The target is translation initiation factor IF-2 subunit gamma.

Target sequence: MHVARSFDINRPGTRPGKMRGGVIGGSIVEGTFSVGDEVEIAPGRRVGEGNKAVWEPIQATISSIQGGGLNLETAHAGGLVGIATKLDPATTTADNLSGQVIARRGELPEIRETIRVDVDLMATMVAGDGEAPEPIHRLRNNEMLMVNVATATSVGVVKNVEKNQATLELRLPICADVGQRVSISRRTGSRWRLIGHATIV

Starting antibody Fv, numbered sequentially along each chain: VH: QVQLVQSGAEVKKPGSSVKVSCKASGGTLYTNGVSWVRQAPGQGLEWMGGIWLLLELDNYAQKFQGRVTITADESTSTAYMELSSLRSEDTAVYYCARLSNAYNIDKNLFGVWGQGTLVTVSS VL: AIRMTQSPSSVSASVGDRVTITCRASQGITKHVAWYQQKPGRAPKLLISTNNFRQSGVPSRFSGGGSGRGFTLTISSLQLEDFATYYCQQNDDLLWTFGQGTKVEIK

Here is the predicted structure of the unmutated complex.
């Protein structure tokens, strides 16, 4: 499940023991979630300092599920759901988990700090109102690109370009499978502009 | 919950510099961007610049380019804004603000703000 | 940089009134606009992100809308605590800019 929004729905006066921690909203892409499931949220938190820092998945237990205004014991793929957990409200407030993937323990896609992509560049950039389209040149080594994967945004440095493929070293890791489609944008002046799409190989 | 605590008010003479600190507690400044926003008396909000340590991104409003330096220290969770060559029109309240999520670098979501630091520039 | 122009610059209103604040961008916005509330002597507070997403604890009488170059913040039934200054902000480029503000005052 890709986290599109996270919220803290615990308000003053919430009954003790009923709603503790944050709620995670998103769409289930495949499989199911049930109340009581142990889940992981990835890439999770950055732990440590400097070059010793690592990304650790966040562990949680599903305390309740809501979908379509109903309380559910089990939620299936195809629709927006809210999943209550026992996570610290500070972890879930202000979209702190937006761009993360939630899965049952052991079912996470690979956490990737480097991706190889099959690139499909557009011929021209669409400029702002009244501006002429500009041609899009091929990728260059050491170029920084914005990479969007579902709800996640990261920045990738191009490390290798071969024909229609490129290796991107990501500044923020993503949780994604081979075959995942991404969009890529190039910085032009003060703006990121879409230059094409790519598929993780 | 994350809080941003800024250094105290300062009175400065024209031509000098000021350095305002912004310490995060209950969270980090490394994976979330930090911006500085000022507000002159009776005026609106003015974005000065920002830094994103993890993404190695920084940017400054053109008006402040060459006079402002924004830095951050990951180990102390403290950001700094230094404004040089002060003039009387630099009298303002200076706020630090943190973005809510590093994975949303293309969003300007200043969800956490410091209390503000009054800097008065007078002769 | 993308300039954000708010209108009106101020509005005099009574409790219960519907108030609409507009924000126009100097060029088309392909990403997002956010809205902030600021009361005197306090730091700004984020109300609406991503054009229309209400932040936690923000009353349902606040709503955001718009796309392209024109964006709105609407207060459907003004309350006493809503008298404040409101700012829009764009994040479509890396030179983030605020509108000049709209002061909502008691009539």
């Amino acid at each position: 499940m890709h986290v599109a929004r996270s919220f803290d729905i615990n308000r003053p006066g919430t009954r003790p023991g009923k709603m503790r921690g944050g709620v995670i909203g998103g769409s289930i892409v495949e499989g199911t979630f049930s109340v009581g499931d142990e889940v992981e949220i990835a890439p999770g938190r950055r732990v440590g300092e400097g070059n010793k820092a690592v990304w650790e998945p966040i562990q949680a237990t599903i305390s309740s599920i809501q979908g379509g205004g109903l309380n559910l014991e089990t939620a299936h793929a195809g629709g927006l759901v809210g999943i209550a957990t026992k996570l610290d409200p500070a972890t879930t407030t202000a979209d702190n988990l937006s761009g993360q993937v939630i899965a049952r323990r052991g079912e996470l896609p690979e956490i990737r700090e480097t991706i190889r992509v099959d690139v499909d560049l557009m011929a021209t950039m669409v400029a702002g109102d009244g501006e002429a389209p500009e041609p899009i040149h091929r990728l260059r080594n050491n170029e920084m690109l914005m990479v969007n994967v579902a709800t996640a945004t990261s920045v990738g440095v191009v490390k290798n370009v071969e024909k229609n493929q490129a290796t991107l070293e990501l500044r923020l890791p993503i949780c994604a499978d081979v075959g995942q489609r991404v969009s890529i944008s190039r910085r032009t002046g003060s703006r990121w502009r879409l230059i094409g799409h790519a598929t993780i190989v | 919950q994350v809080q941003l605590v800024q250094s105290g008010a300062e009175v400065k003479k024209p031509g000098s510099s000021v350095k305002v600190s912004c310490k995060a507690s209950g969270g980090t400044l490394y994976t979330n961007g930090v911006s500085w926003v000022r507000q002159a008396p009776g005026q609106g909000l003015e974005w000065m610049g920002g830094i994103w340590l993890l993404l190695e991104l920084d940017n400054y409003a053109q008006k402040f380019q060459g006079r402002v330096t924004i830095t951050a220290d990951e180990s102390t969770s403290t950001a700094y804004m230094e404004l040089s060559s002060l003039r009387s029109e630099d009298t303002a309240v200076y706020y630090c603000a943190r973005l809510s999520n590093a994975y949303n670098i293309d969003k300007n979501l200043f969800g956490v703000w410091g209390q503000g630091t009054l800097v008065t520039v007078s002769s | 940089a993308i300039r954000m122009t708010q209108s009106p610059s101020s509005v005099s209103a009574s409790v219960g009134d519907r108030v609409t604040i507009t924000c126009r961008a100097s060029q088309g916005i392909t990403k997002h606009v956010a809205w902030y509330q600021q009361k005197p002597g306090r730091a700004p507070k984020l109300l609406i992100s991503t054009n229309n997403f209400r932040q936690s604890g923000v009353p349902s009488r606040f709503s955001g809308g718009g796309s392209g170059r024109g964006f709105t913040l609407t207060i459907s039934s003004l309350q006493l605590e809503d008298f404040a200054t409101y700012y829009c902000q764009q994040n479509d480029d890396l030179l983030w800019t605020f509108g000049q503000g709209t002061k909502v005052e008691i009539k």

All structures and binding effects described here come from computation rather than measurement.

## Trial 1: VL F53T

VL F53, in CDR-L2, packs against target R5 and F7. Variant F53T is predicted to bind about as well as the parent, here the starting design, and is not kept. The smaller threonine finds no steady partner, while VH L57 gains contact with target W192 and VL S56 with target T93. The ring seems dispensable, or these gains offset its loss.

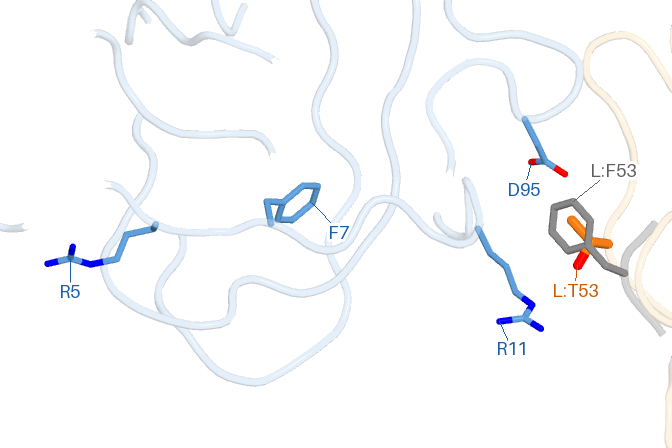
VL F53T near target R5, F7, R11 and D95, with the old side chain gray, the new one orange and target residues blue. Only one of the repeated predictions is pictured each time, with dashes for its possible hydrogen bonds; the text follows the consensus of the predictions, so the two can differ.

## Trial 2: VH S100R+N101R, VL L94I

In CDR-H3, S100 hydrogen-bonds to the backbone of target A94, and N101 to that of D95, N96 and S98. VL L94, in CDR-L3, rests on target R187 and W192 and shares a backbone hydrogen bond with S190.

In our computational screen, the combination is predicted to weaken binding, and the parent stays. The variant cannot be placed reliably on the target. Arginines may be too long for sites so near the target backbone, though no change is tested alone.

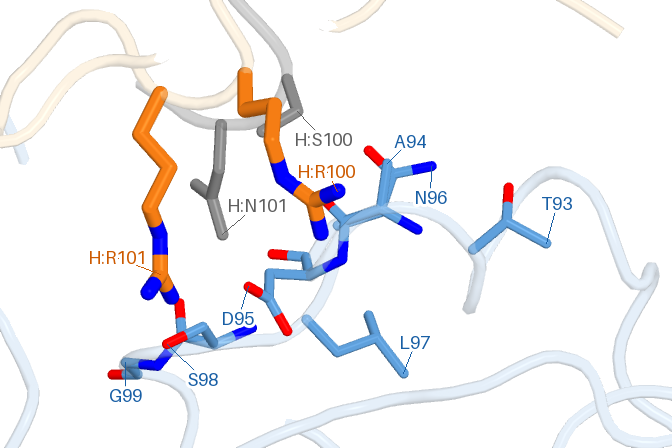
VH S100R+N101R near the target's T93 to G99 stretch, with the variant laid onto the parent's pose.

## Trial 3: VH Y30R+S100K, VL F53M

VH Y30, in CDR-H1, lies against target R46. VH S100 bonds to the target A94 backbone, and VL F53 contacts target R5 and F7.

With these changes, binding is expected to decrease, so they are dropped. Again the binding pose is uncertain. Arginine at VH 30 could repel target R46, and both this trial and trial 2 put a long, positive side chain at VH 100, which makes that position a suspect too.

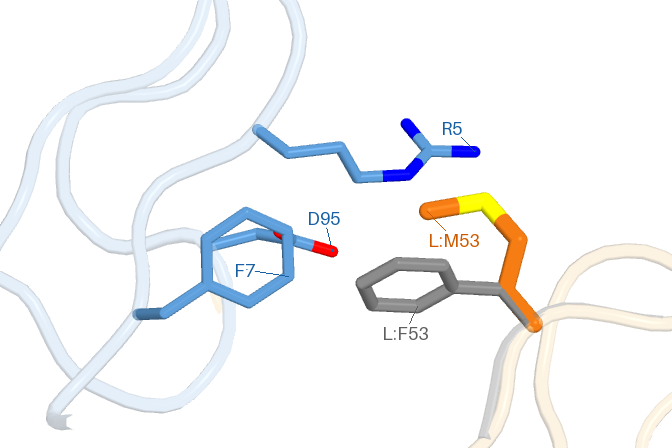
VL F53M near target R5, F7 and D95, with the variant laid onto the parent's pose.

## Trial 4: VH L54D

VH L54, in CDR-H2, makes a hydrophobic contact with L172 in a target loop. Variant L54D behaves as a severely compromised binder in the prediction and is discarded. No dependable pose emerges. The likely cause is the cost of stripping water from a carboxylate to set it against a leucine, which nearby target arginines apparently do not repay.

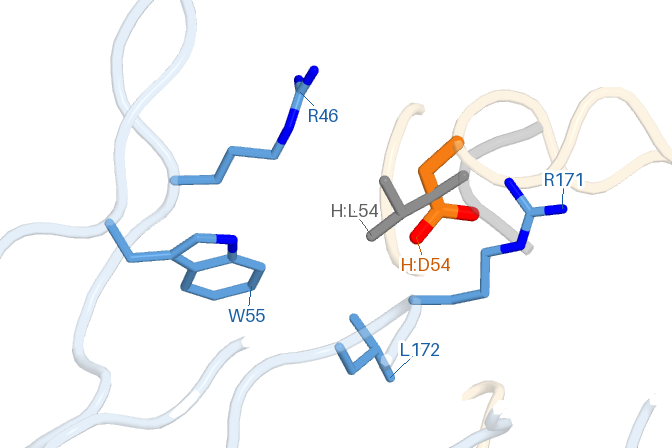
VH L54D near target R46, W55, R171 and L172, with the variant laid onto the parent's pose.

## Trial 5: VH Y103N, VL F53Y+L94I

VH Y103, in CDR-H3, packs against target P43, W55 and L172, hydrogen-bonds to the P173 backbone and pairs its own backbone with that of T153. VL F53 touches target R5 and F7, and VL L94 touches target R187, S190 and W192.

The screen predicts weaker binding for this set, and the parent stands. VH N103 keeps target T153 and L172 but loses P43, W55 and P173. VL Y53 retains only target R5, and VL I94 only W192. Removing the well-surrounded ring at VH 103 is the most plausible cause, although the VL changes may contribute.

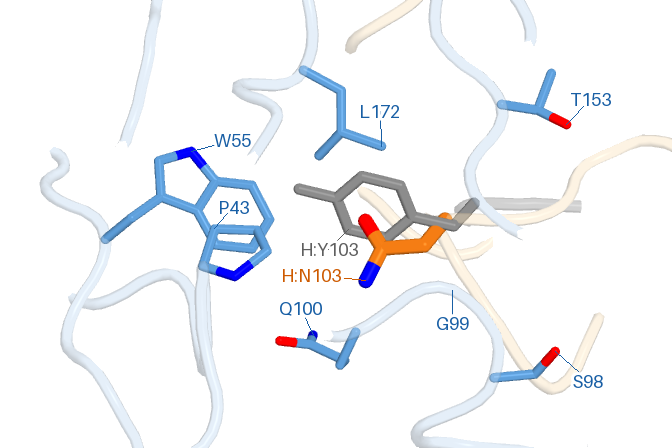
VH Y103N among target P43, W55, Q100, T153 and L172.

## Trial 6: VH L54I+L109Q, VL L94M

VH L54 packs on target L172, and VH L109, in CDR-H3, only grazes target D95. VL L94 sits against target R187 and W192, with its backbone bonded to S190.

Binding of this variant is expected to increase, and it becomes the parent. VH I54 still meets target L172, VH Q109 has no lasting contact, and VL M94 just brushes target M146 and W192. The gains appear elsewhere in CDR-H2, where L55 now reaches target S154 and L57 reaches V155 and W192. VH N101 gives up its hydrogen bonds to target N96 and S98. Better seating of CDR-H2 may explain the result, but no single change can be credited.

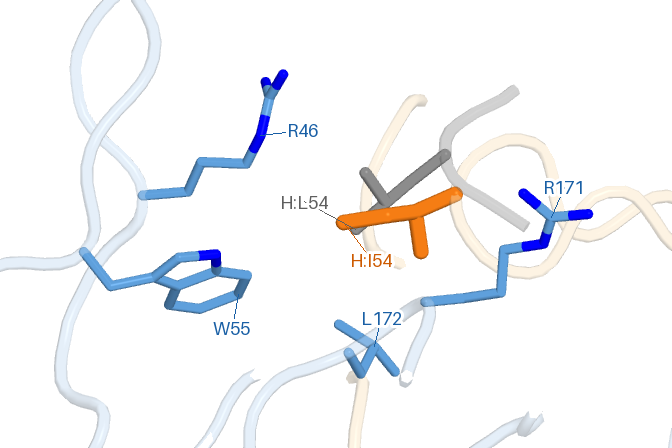
VH L54I near target R46, W55, R171 and L172.

## Trial 7: VH A102Q

VH A102, in CDR-H3, makes only glancing contact with target T153 and L172. Variant A102Q is modelled as roughly equivalent to the parent and is not carried forward. The glutamine reaches target W55, while neighboring VH N101 stops packing on target N96. There appears to be room for a longer side chain, but the gain and loss may cancel.

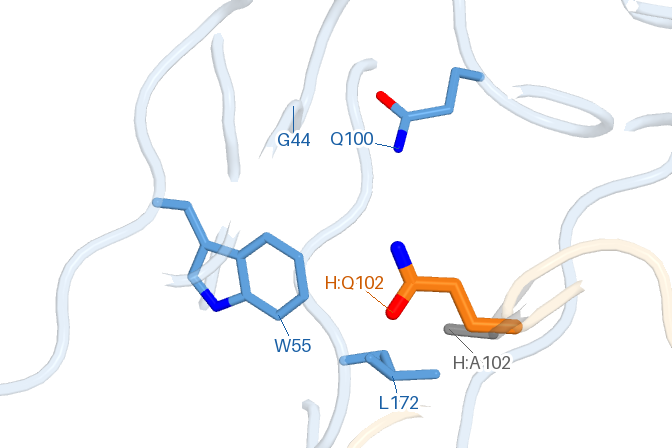
VH A102Q near target G44, W55, Q100 and L172.

## Trial 8: VH I54N+Y103F, VL S49H

VH I54 contacts target L172. VH Y103 now nestles among target P43, W55, G99, A152, L172 and P173, still hydrogen-bonded to the T153 and P173 backbones. VL S49, a framework residue, lightly touches target D95.

Our screen predicts that these changes weaken binding, and none is kept. VH N54 still meets target L172, but CDR-H2 loses its packing on target S154 and V155. VH F103 occupies much the same pocket without the bond to target P173, and VL H49 holds no stable contact. Both the polar amide at VH 54 and the missing tyrosine hydroxyl could be costly.

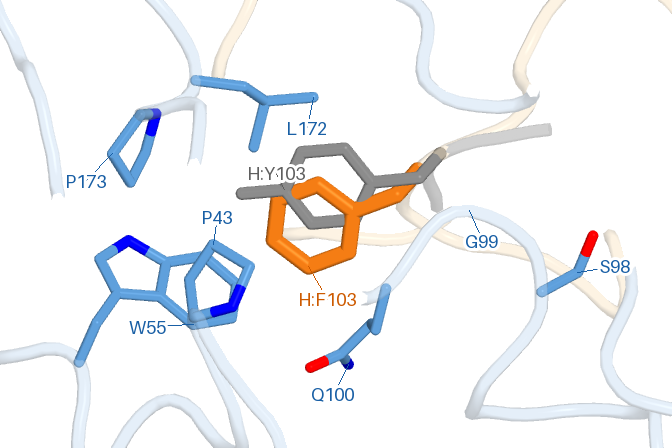
VH Y103F among target P43, W55, G99, L172 and P173.

## Trial 9: VH Y30S+Y103F, VL F53N

VH Y30 rests on target R46, VH Y103 fills its pocket and bonds to the target P173 backbone, and VL F53 lies on target R5 and F7.

Binding is expected to fall relative to the parent, which is retained. VH S30 hydrogen-bonds to target R46, and VL N53 bonds to target D95 while touching F7, but these new bonds are evidently not enough. VH F103 again lacks the bond to target P173. That shared loss suggests the hydroxyl matters, though Y103F is never tested alone.

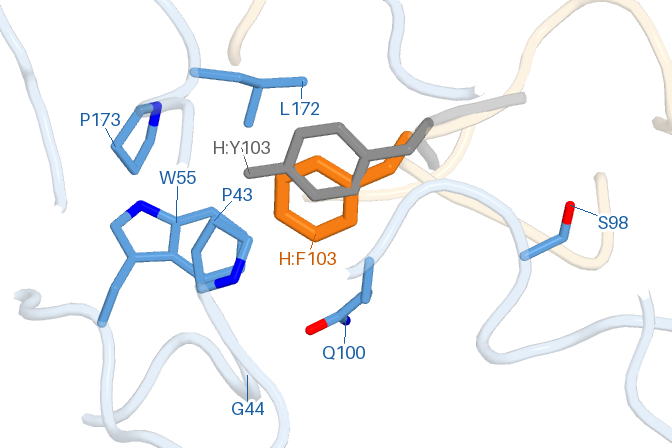
VH Y103F among target P43, W55, Q100, L172 and P173.

## Trial 10: VL D93E

VL D93, in CDR-L3, packs against target W192 in the parent. Variant D93E comes out as a weaker predicted binder and is set aside. The glutamate forms a salt bridge with target R191, but VL D92 loses its own bridge to that arginine, and the W192 contact goes too. The longer acid seems to replace an existing charge pair at the expense of packing.

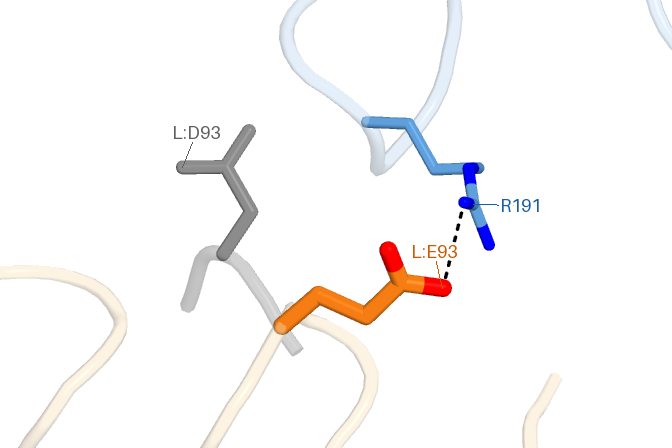
VL D93E near target R191, with the parent laid onto the new pose.

## Trial 11: VL S56H+D92E+D93V

VL S56, in CDR-L2, skims target D8. VL D92 forms a salt bridge with target R191, and VL D93 leans on target W192.

The computation predicts weaker binding, so the parent is unchanged. VL H56 picks up target T93, but neither VL E92 nor V93 engages the target steadily. VH N59 also loses its hydrogen bonds to target R187 and S190. Together with trial 10, this suggests that the short aspartates help hold this part of the interface in place.

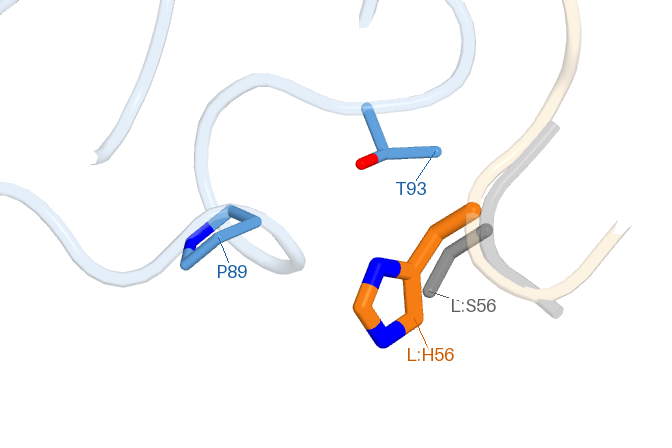
VL S56H near target P89 and T93, with the parent laid onto the new pose.

## Trial 12: VH L55P+A102P+N104F

VH L55, in CDR-H2, covers target S154, V155 and L172. In CDR-H3, A102 is just within reach of target T153 and L172, while N104 hydrogen-bonds to target S98 and touches T151.

Binding is expected to drop sharply, and the changes are discarded. The prediction yields no trustworthy pose. Proline restricts the backbone and removes its amide hydrogen, so it could distort either loop, and phenylalanine cannot reproduce the asparagine's side-chain hydrogen bonding. These effects cannot be separated here.

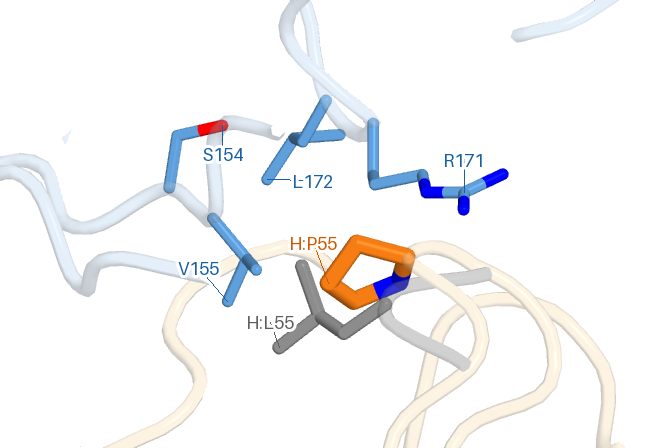
VH L55P near target S154, V155, R171 and L172.

## Trial 13: VH I54A+N101Q+K107R

VH I54 packs on target L172. VH N101 bonds to the target D95 backbone and touches N96, while VH K107, also in CDR-H3, has marginal contact with target A4 and D95.

This variant is modelled as a poorer binder and is not adopted. VH A54 still touches target L172, Q101 packs on target D95 and S98 without the hydrogen bond, and R107 finds no consistent partner. A smaller hydrophobic surface at VH 54 and an overlong amide at VH 101 are both reasonable explanations.

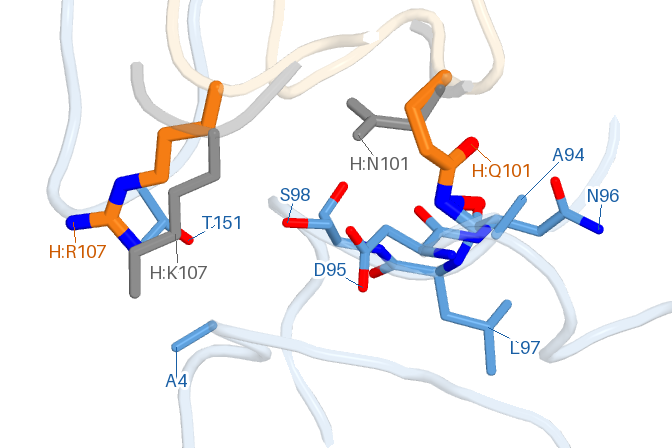
VH N101Q+K107R near target A4, D95, N96 and S98.

## Trial 14: VH A102T

VH A102 sits at the edge of contact with target T153 and L172. In our computational screen, A102T is predicted to strengthen binding, and the change is kept. The threonine packs on target L172, VH Y103 adds target Q100 to its pocket, and VL S49 hydrogen-bonds to target D95, while VH N59 stops packing on target S190. A short, branched side chain probably fills the gap beside L172 better than alanine or the long glutamine of trial 7.

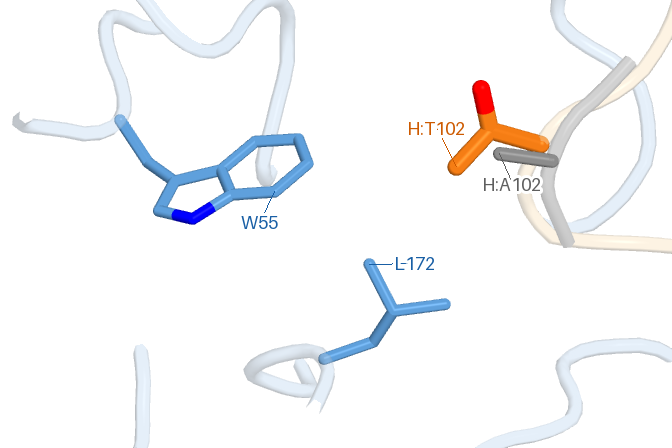
VH A102T near target W55 and L172.

## The final design and what the target wants

The best design carries VH L54I+A102T+L109Q and VL L94M. Its interface is modelled with confidence, and it is predicted to bind far better than the starting design.

Final sequence: VH: QVQLVQSGAEVKKPGSSVKVSCKASGGTLYTNGVSWVRQAPGQGLEWMGGIWLILELDNYAQKFQGRVTITADESTSTAYMELSSLRSEDTAVYYCARLSNTYNIDKNQFGVWGQGTLVTVSS VL: AIRMTQSPSSVSASVGDRVTITCRASQGITKHVAWYQQKPGRAPKLLISTNNFRQSGVPSRFSGGGSGRGFTLTISSLQLEDFATYYCQQNDDMLWTFGQGTKVEIK

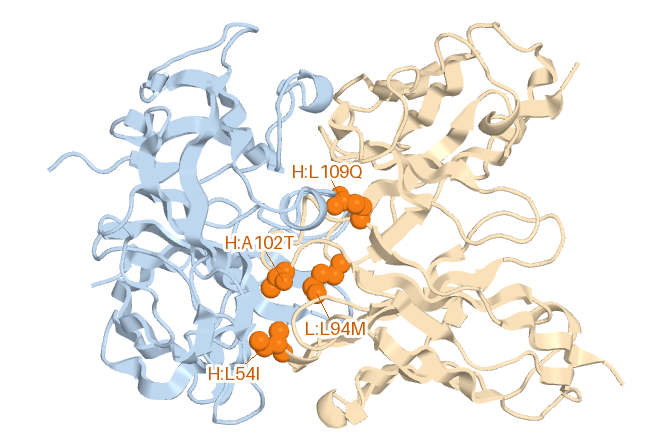
The final complex, with the target pale blue, the binder pale orange and side chains that differ from the start as orange spheres.

The predictions favor close packing around target L172, with a branched hydrophobic residue at VH 54, leucine at VH 55 and a compact threonine at VH 102. VH L57 extends this surface to target V155 and W192. Tyrosine is favored at VH 103, where it lies among target P43, W55 and L172 and bonds to the T153 and P173 backbones.

Along the target loop from A94 to S98, the predictions favor the small polar residues VH S100, N101 and N104. Target arginines are met by acids: R46 by VH E74, R171 by VH E56, and R191 by VL D92 and D93. VL 53 appears less demanding, since threonine serves about as well as phenylalanine.

The clearest changes to avoid, each tested alone, are aspartate at VH 54 and glutamate at VL 93. From combined changes, and so less certainly, the predictions also disfavor long positive side chains at VH 100 and 101, asparagine or alanine at VH 54, prolines at VH 55 and 102, and replacing VH Y103.